Client: My target is a DUF4440 domain-containing protein from Alphaproteobacteria: MSTLEIVTKEIVDLHDFFTQWFNGTVERDQLAPRFLSHLDDNVIFIPPEGHILTGDMLKGGFDSGYGSNTDFRIEIRDVAIRQEIGDLVMATYTEWQIGATQSAHKNARVTSVLMKMTTPVTWLHIQETWLPDSVRDAGSFDF

The starting minibinder is: SLYEELFEKFKEILREFRKIESAVLKVLKEYVEEEAEEHGEEGAEKAEELKDKIMRALIKLFYSIMGYGDRILQAVKKLEQ

Modelled complex:
Amino acid sequence: MSTLEIVTKEIVDLHDFFTQWFNGTVERDQLAPRFLSHLDDNVIFIPPEGHILTGDMLKGGFDSGYGSNTDFRIEIRDVAIRQEIGDLVMATYTEWQIGATQSAHKNARVTSVLMKMTTPVTWLHIQETWLPDSVRDAGSFDF
Amino acid sequence: SLYEELFEKFKEILREFRKIESAVLKVLKEYVEEEAEEHGEEGAEKAEELKDKIMRALIKLFYSIMGYGDRILQAVKKLEQ
Repeated sequence: MSTLEIVTKEIVDLHDFFTQWFNGTVERDQLAPRFLSHLDDNVIFIPPEGHILTGDMLKGGFDSGYGSNTDFRIEIRDVAIRQEIGDLVMATYTEWQIGATQSAHKNARVTSVLMKMTTPVTWLHIQETWLPDSVRDAGSFDF
Repeated sequence: SLYEELFEKFKEILREFRKIESAVLKVLKEYVEEEAEEHGEEGAEKAEELKDKIMRALIKLFYSIMGYGDRILQAVKKLEQ
């Protein structure tokens, strides 16, 4: 599989898990194998609001949300490899959501990620930015 | 440990905040429906903009709780070494 195919599968699979997690349609014991084991011990997550979060609060945020939103759906688009240096990959993608409780019902963001091409892929850094209103409003939410 | 006790409390705070978010969203969805019925598409559009603004404010609060919680937990970790 190409780097793009591997990275795309990783991103899509993880967001499929997020949907199942917030819907409560996956067993709670799947948090570790499907999400936590993919995170570097020093992972950094920066939500669109600009807070710099470590792995513990990222984990706490997800733990608090199990089964909290059965309407939540995510579609991943526009996965692009931006840099490859050894086994490190920088990629961007857009994440389109409907049914969100914690943000506008329809929302979209662009995410930059740093990954290490281990098995499974390891997430080192995740930074999200809201897409401009004009770009979001021009996009399709039929998913 | 103090770290673990505080982490469990921050998780509890986040769970309670999510309940508040859901309750507010329910009220705002009903408001959008009422405005659509009374004022048509223009009323619905304005009501949707207000709902979006309010829910965005709540997400800022949620991530602020996470951000300040993280800073507190890191400080406790350093002190307990």

Where does it sit?

Consultant: Two binder helices lie across the target's helical stretch from Asp56 to Gly65 and nearby loops carrying Glu49, Thr54 and Gln102. All structures and outcomes here are model predictions, untested by experiment.

Client: What does the first trial, E21Q in the binder's first helix, do?

Consultant: Computed binding goes up. Glu21 only rests against target Gln102, whereas Gln21 hydrogen-bonds to it, probably helped by an amide's ability to donate as well as accept. This becomes the baseline.

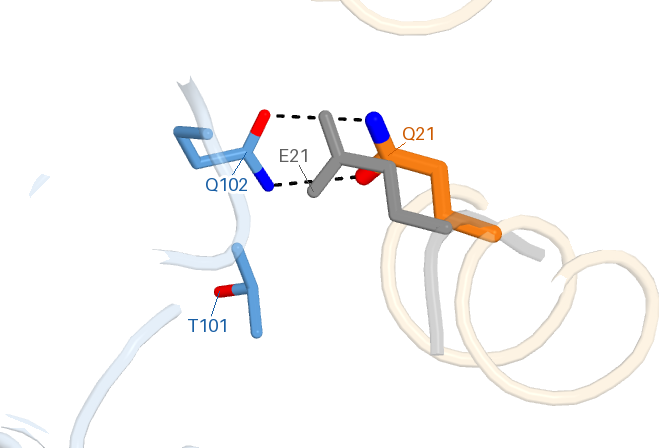
E21Q near target Thr101 and Gln102, with the old side chain gray, the new one orange and target residues blue. In every panel, a dashed line is a polar contact in that particular model; only those that persist from model to model count as bonds in the text.

Client: And Q21M with V32I and F62L?

Consultant: The predicted effect is negative. Met21 cannot keep the hydrogen bond to target Gln102, and Leu62 loses the contact that the binder's Phe62 makes with it. Either could matter; position 32 stays off the interface.

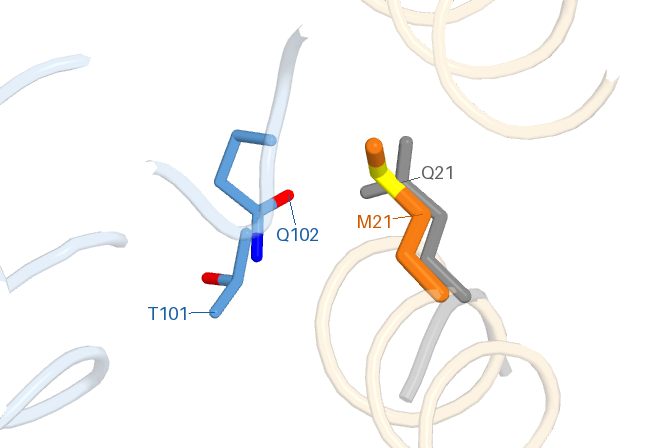
Q21M beside target Thr101 and Gln102.

Client: What about R18F, I59Q and G69Q?

Consultant: They underperform badly in silico. Phe18 still lies against target Ser64 and Gly65 but lacks Arg18's hydrogen bonds to Ser64 and the Gly61 backbone. Gln59 adds bonds to the target, Gln69 makes no lasting contact, and binder Asp70 lets go of target Thr54. The lost hydrogen bonds are plausible causes.

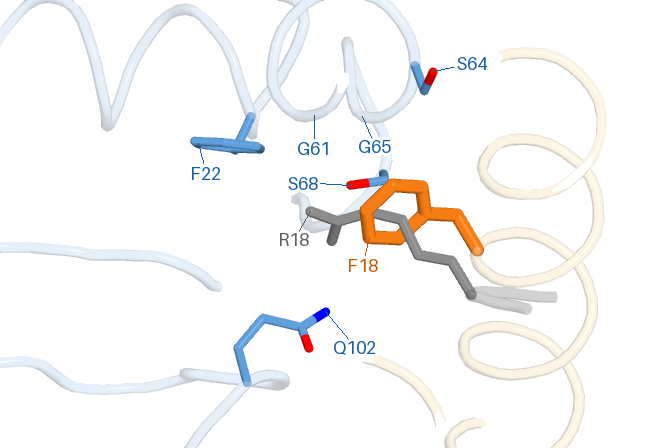
R18F among target Gly61, Ser64, Gly65 and Gln102.

Client: F62L, I65V and D70S?

Consultant: Computed binding drops sharply, and the model cannot place the binder reliably. In the baseline, Asp70 hydrogen-bonds to both side chain and backbone of target Thr54, which serine may be too short to do. Binder Phe62's contact is also at stake, while Ile65 has none.

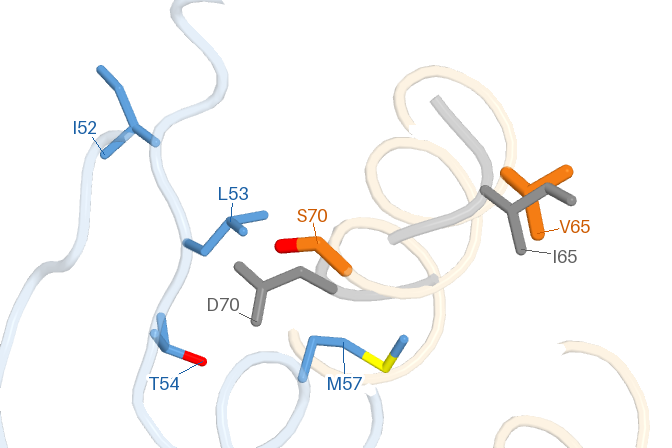
D70S and I65V, overlaid on the baseline pose, near target Leu53, Thr54 and Met57.

Client: F10I with R15L?

Consultant: The pair is predicted to be strongly deleterious, leaving the binding position uncertain. Leucine cannot reproduce Arg15's salt bridge to target Asp63. Phe10 only grazes target Met57, though it might support the binder's fold.

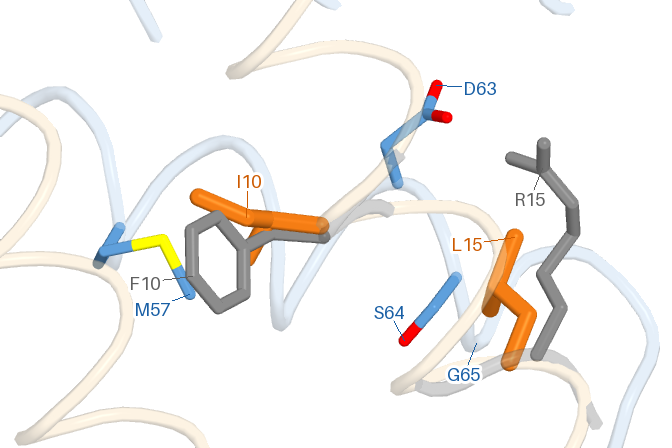
R15L and F10I, overlaid on the baseline pose, near target Met57, Asp63 and Ser64.

Client: How does F7M fare?

Consultant: It underperforms in silico. Phe7 covers target Asp56 and Gly60; Met7 reaches only Asp56, and binder Lys11 stops packing against target Asp63. A flexible side chain may fill this space less well.

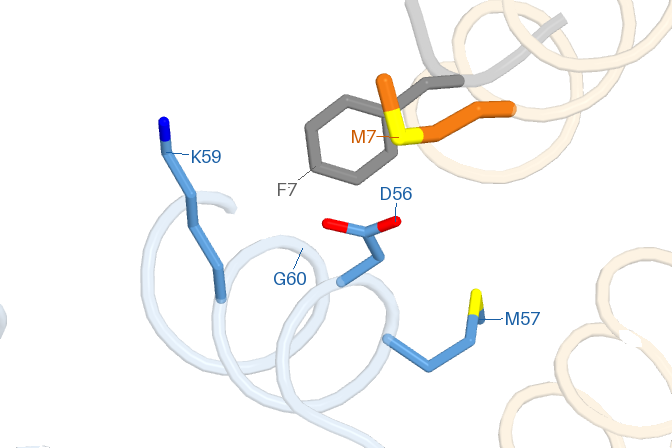
F7M beside target Asp56, Met57 and Gly60.

Client: I59Q and M66W, in the second helix?

Consultant: Computed binding rises. Gln59 retains isoleucine's contacts with target Gln102 and Ser103, hydrogen-bonds to Glu49 and reaches Trp130. Trp66 extends beyond methionine's partners, target Leu53 and Met57, to Phe45, Leu58, Gly61 and Phe62, and bonds to the Met57 backbone. Either could contribute, and both enter the baseline.

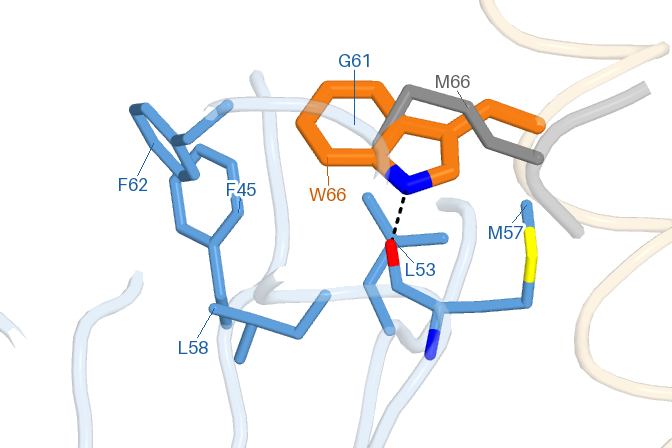
M66W among target Phe45, Leu53, Met57, Leu58, Gly61 and Phe62.

Client: What does F7M do on this baseline?

Consultant: The predicted effect is strongly negative. Met7 again misses target Gly60. Binder Trp66 also loses target Phe45, and binder Lys11 approaches the like-charged target Lys59, suggesting a wider disturbance.

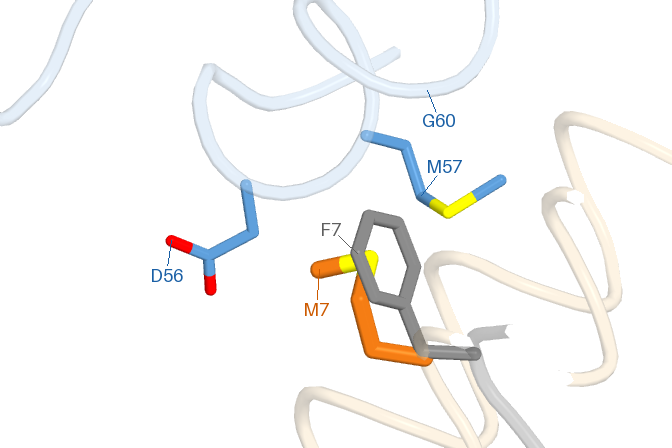
F7M near target Asp56, Met57 and Gly60.

Client: And F7L with R15K?

Consultant: That is predicted to be neutral, so the baseline stays. Lys15, like arginine here, only brushes target Ser64. Leu7 keeps target Asp56 and Met57 but misses Gly60 too, so losing that contact cannot by itself explain methionine's results.

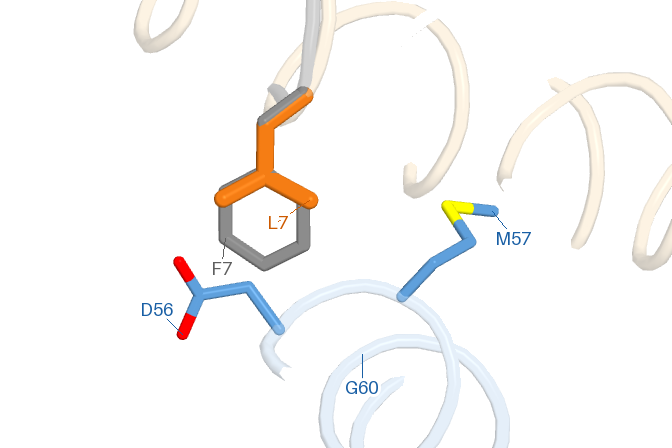
F7L beside target Asp56, Met57 and Gly60.

Client: Y3F, W66M and G69M?

Consultant: This variant outperforms the baseline in silico and replaces it. Phe3 trades tyrosine's hydrogen bond to target Asp56 for packing. Met66 falls back to target Leu53 and Met57, while Met69 settles against Met57, which glycine hardly reaches. Binder Gln59 also gains a bond to target Ser103. The credit cannot be divided, but tryptophan's broad contacts appear dispensable in this combination.

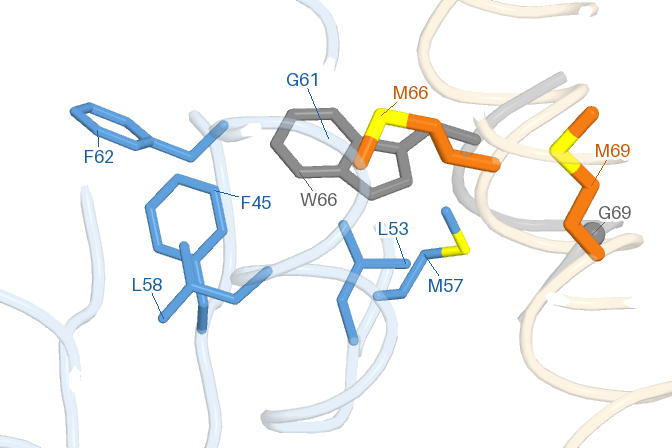
W66M and G69M near target Phe45, Leu53 and Met57.

Client: What about K11H?

Consultant: Computed binding falls steeply. Lys11 forms a salt bridge with target Asp63; histidine, shorter and mostly uncharged, touches only Gly60. Binder Arg15 picks up the bridge, apparently without making up for it, and binder Gln21 and Gln59 lose hydrogen bonds.

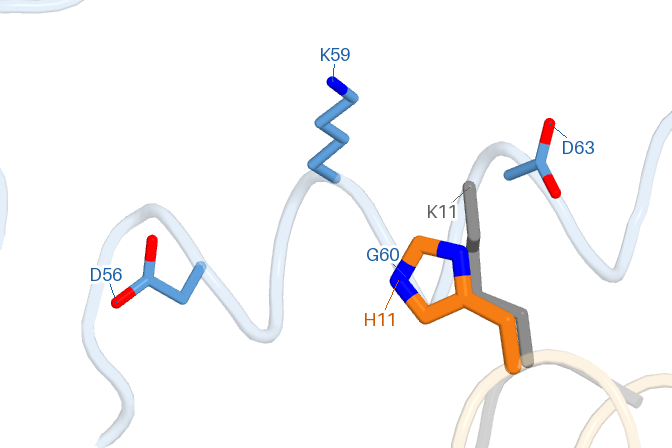
K11H near target Gly60 and Asp63.

Client: D52S with F62R?

Consultant: They are predicted to be deleterious. Ser52 only skims target Ala104, where aspartate packs. Arg62 leaves target Gln102 and bonds to Ser64, while binder Arg18 loses Ser64 and Gly61, so the arginines may compete.

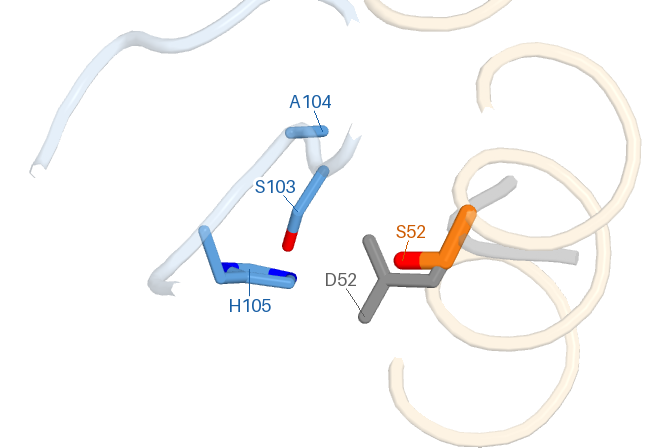
D52S beside target Ser103, Ala104 and His105.

Client: E30K and Q59S?

Consultant: Computed binding is essentially unchanged, and neither is kept. Position 30 lies off the interface. Ser59 gives up target Ser103 and Trp130 but preserves hydrogen bonds to Glu49 and the Gln102 backbone, which may be the ones that count.

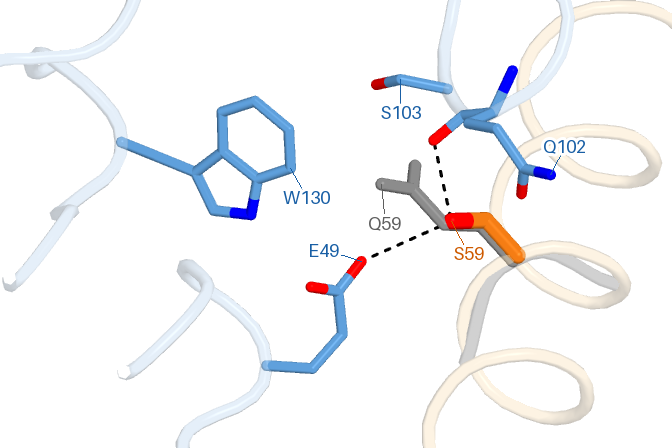
Q59S among target Glu49, Gln102, Ser103 and Trp130.

Client: D70F?

Consultant: The predicted effect is large and negative. Phe70 still touches target Thr54 and Met57, but a ring cannot take over aspartate's hydrogen bonds to Thr54. Binder Lys11 loses its salt bridge as well. This spot seems to need polar pairing more than bulk.

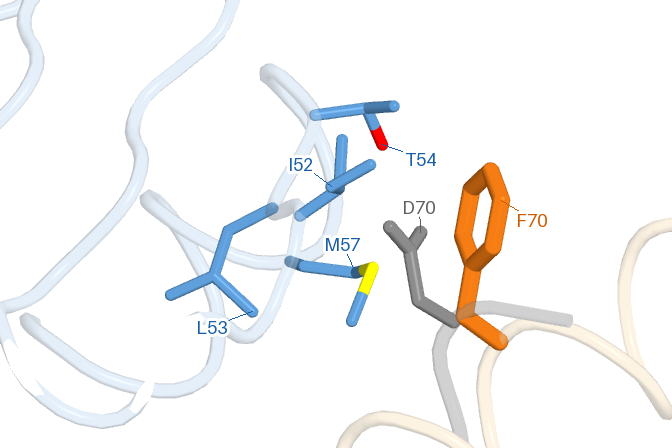
D70F near target Leu53, Thr54 and Met57.

Client: R15Q with R18L?

Consultant: They underperform by a wide margin in silico, and the binder shifts. Gln15 loses target Ser64. Leu18 ends up against target His125, without arginine's bonds to Gly61, Ser64 and Gln102, which probably help fix the pose.

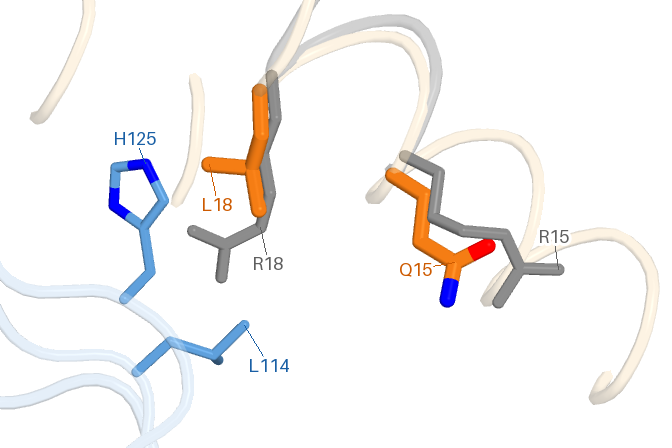
R18L and R15Q, with the old binder overlaid on the new pose, near target Leu114 and His125.

Client: R18I and D70V?

Consultant: Computed binding goes far down, with no dependable pose. Each helix loses a hydrogen-bonding side chain, Arg18 at target Ser64 and Asp70 at target Thr54, to a nonpolar one that is also branched in a way helices disfavor.

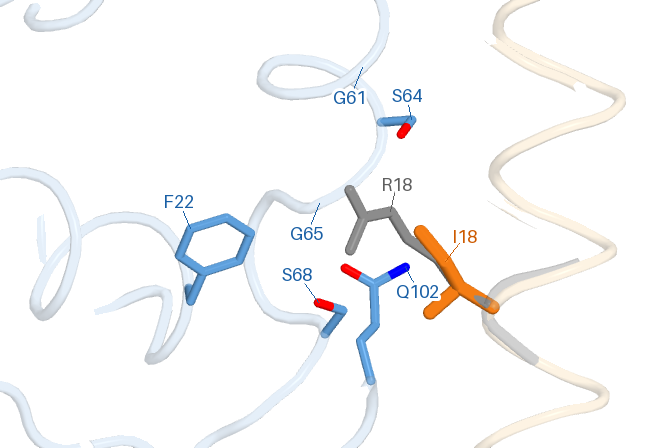
R18I, overlaid on the baseline pose, near target Gly61, Ser64 and Gln102.

Client: R15K, D52S and F62L?

Consultant: The predicted effect is negative. Lys15 and Ser52 loosen contact with target Ser64 and Ala104, respectively. Leu62 leaves target Gln102, which also loses hydrogen bonds from binder Arg18 and Gln21. The binder's Phe62 may help organize that cluster, though no trial isolates it.

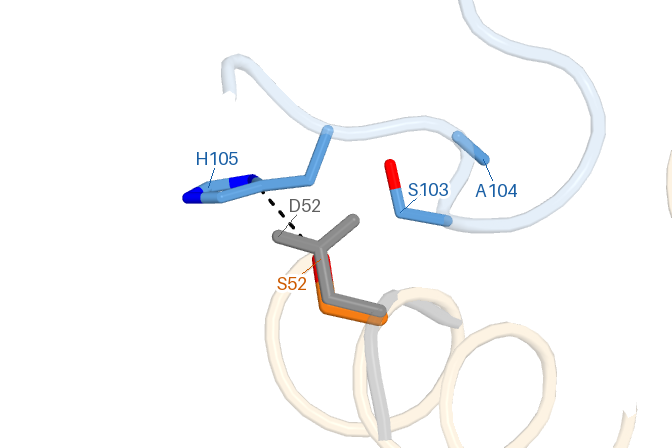
D52S near target Ser103, Ala104 and His105.

Client: And R18L alone?

Consultant: It is predicted to be severely deleterious, and the model finds no convincing placement. Leucine cannot hydrogen-bond to target Gly61, Ser64 or Gln102. This change alone is enough to upset the predicted complex, which supports Arg18 as an anchor.

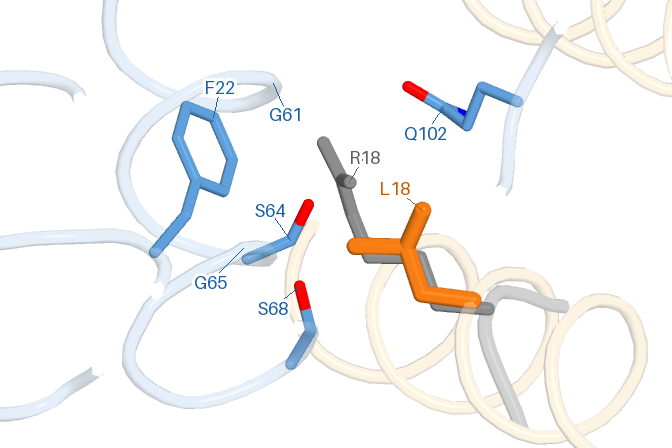
R18L, overlaid on the baseline pose, near target Gly61, Ser64 and Gln102.

Client: Which design comes out best overall?

Consultant: The baseline carrying Y3F, E21Q, I59Q and G69M, with position 66 back at methionine. It far outperforms the start in silico, and its interface is predicted with confidence: SLFEELFEKFKEILREFRKIQSAVLKVLKEYVEEEAEEHGEEGAEKAEELKDKIMRALQKLFYSIMGYMDRILQAVKKLEQ

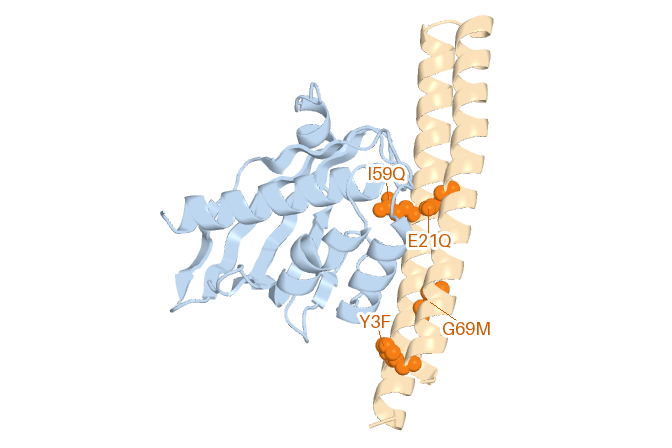
The final complex, with the target pale blue, the binder pale orange and side chains differing from the start as orange spheres.

Client: So what does this target want from a binder?

Consultant: The predictions favor well-placed polar anchors: Arg18 for target Gly61, Ser64 and Gln102, Lys11 for target Asp63, and Asp70 for target Thr54. They also favor an amide at binder position 21, facing target Gln102.

With less certainty, because these come from combined changes, they favor a hydrogen-bonding side chain at binder position 59 for target Glu49, phenylalanine at 3 and 62, and methionines at 66 and 69 over target Met57. Position 7 suits phenylalanine and seems to tolerate leucine.

They argue against nonpolar replacements at binder positions 18 and 70, histidine at 11 and methionine at 7, and suggest caution with a second arginine crowding target Ser64.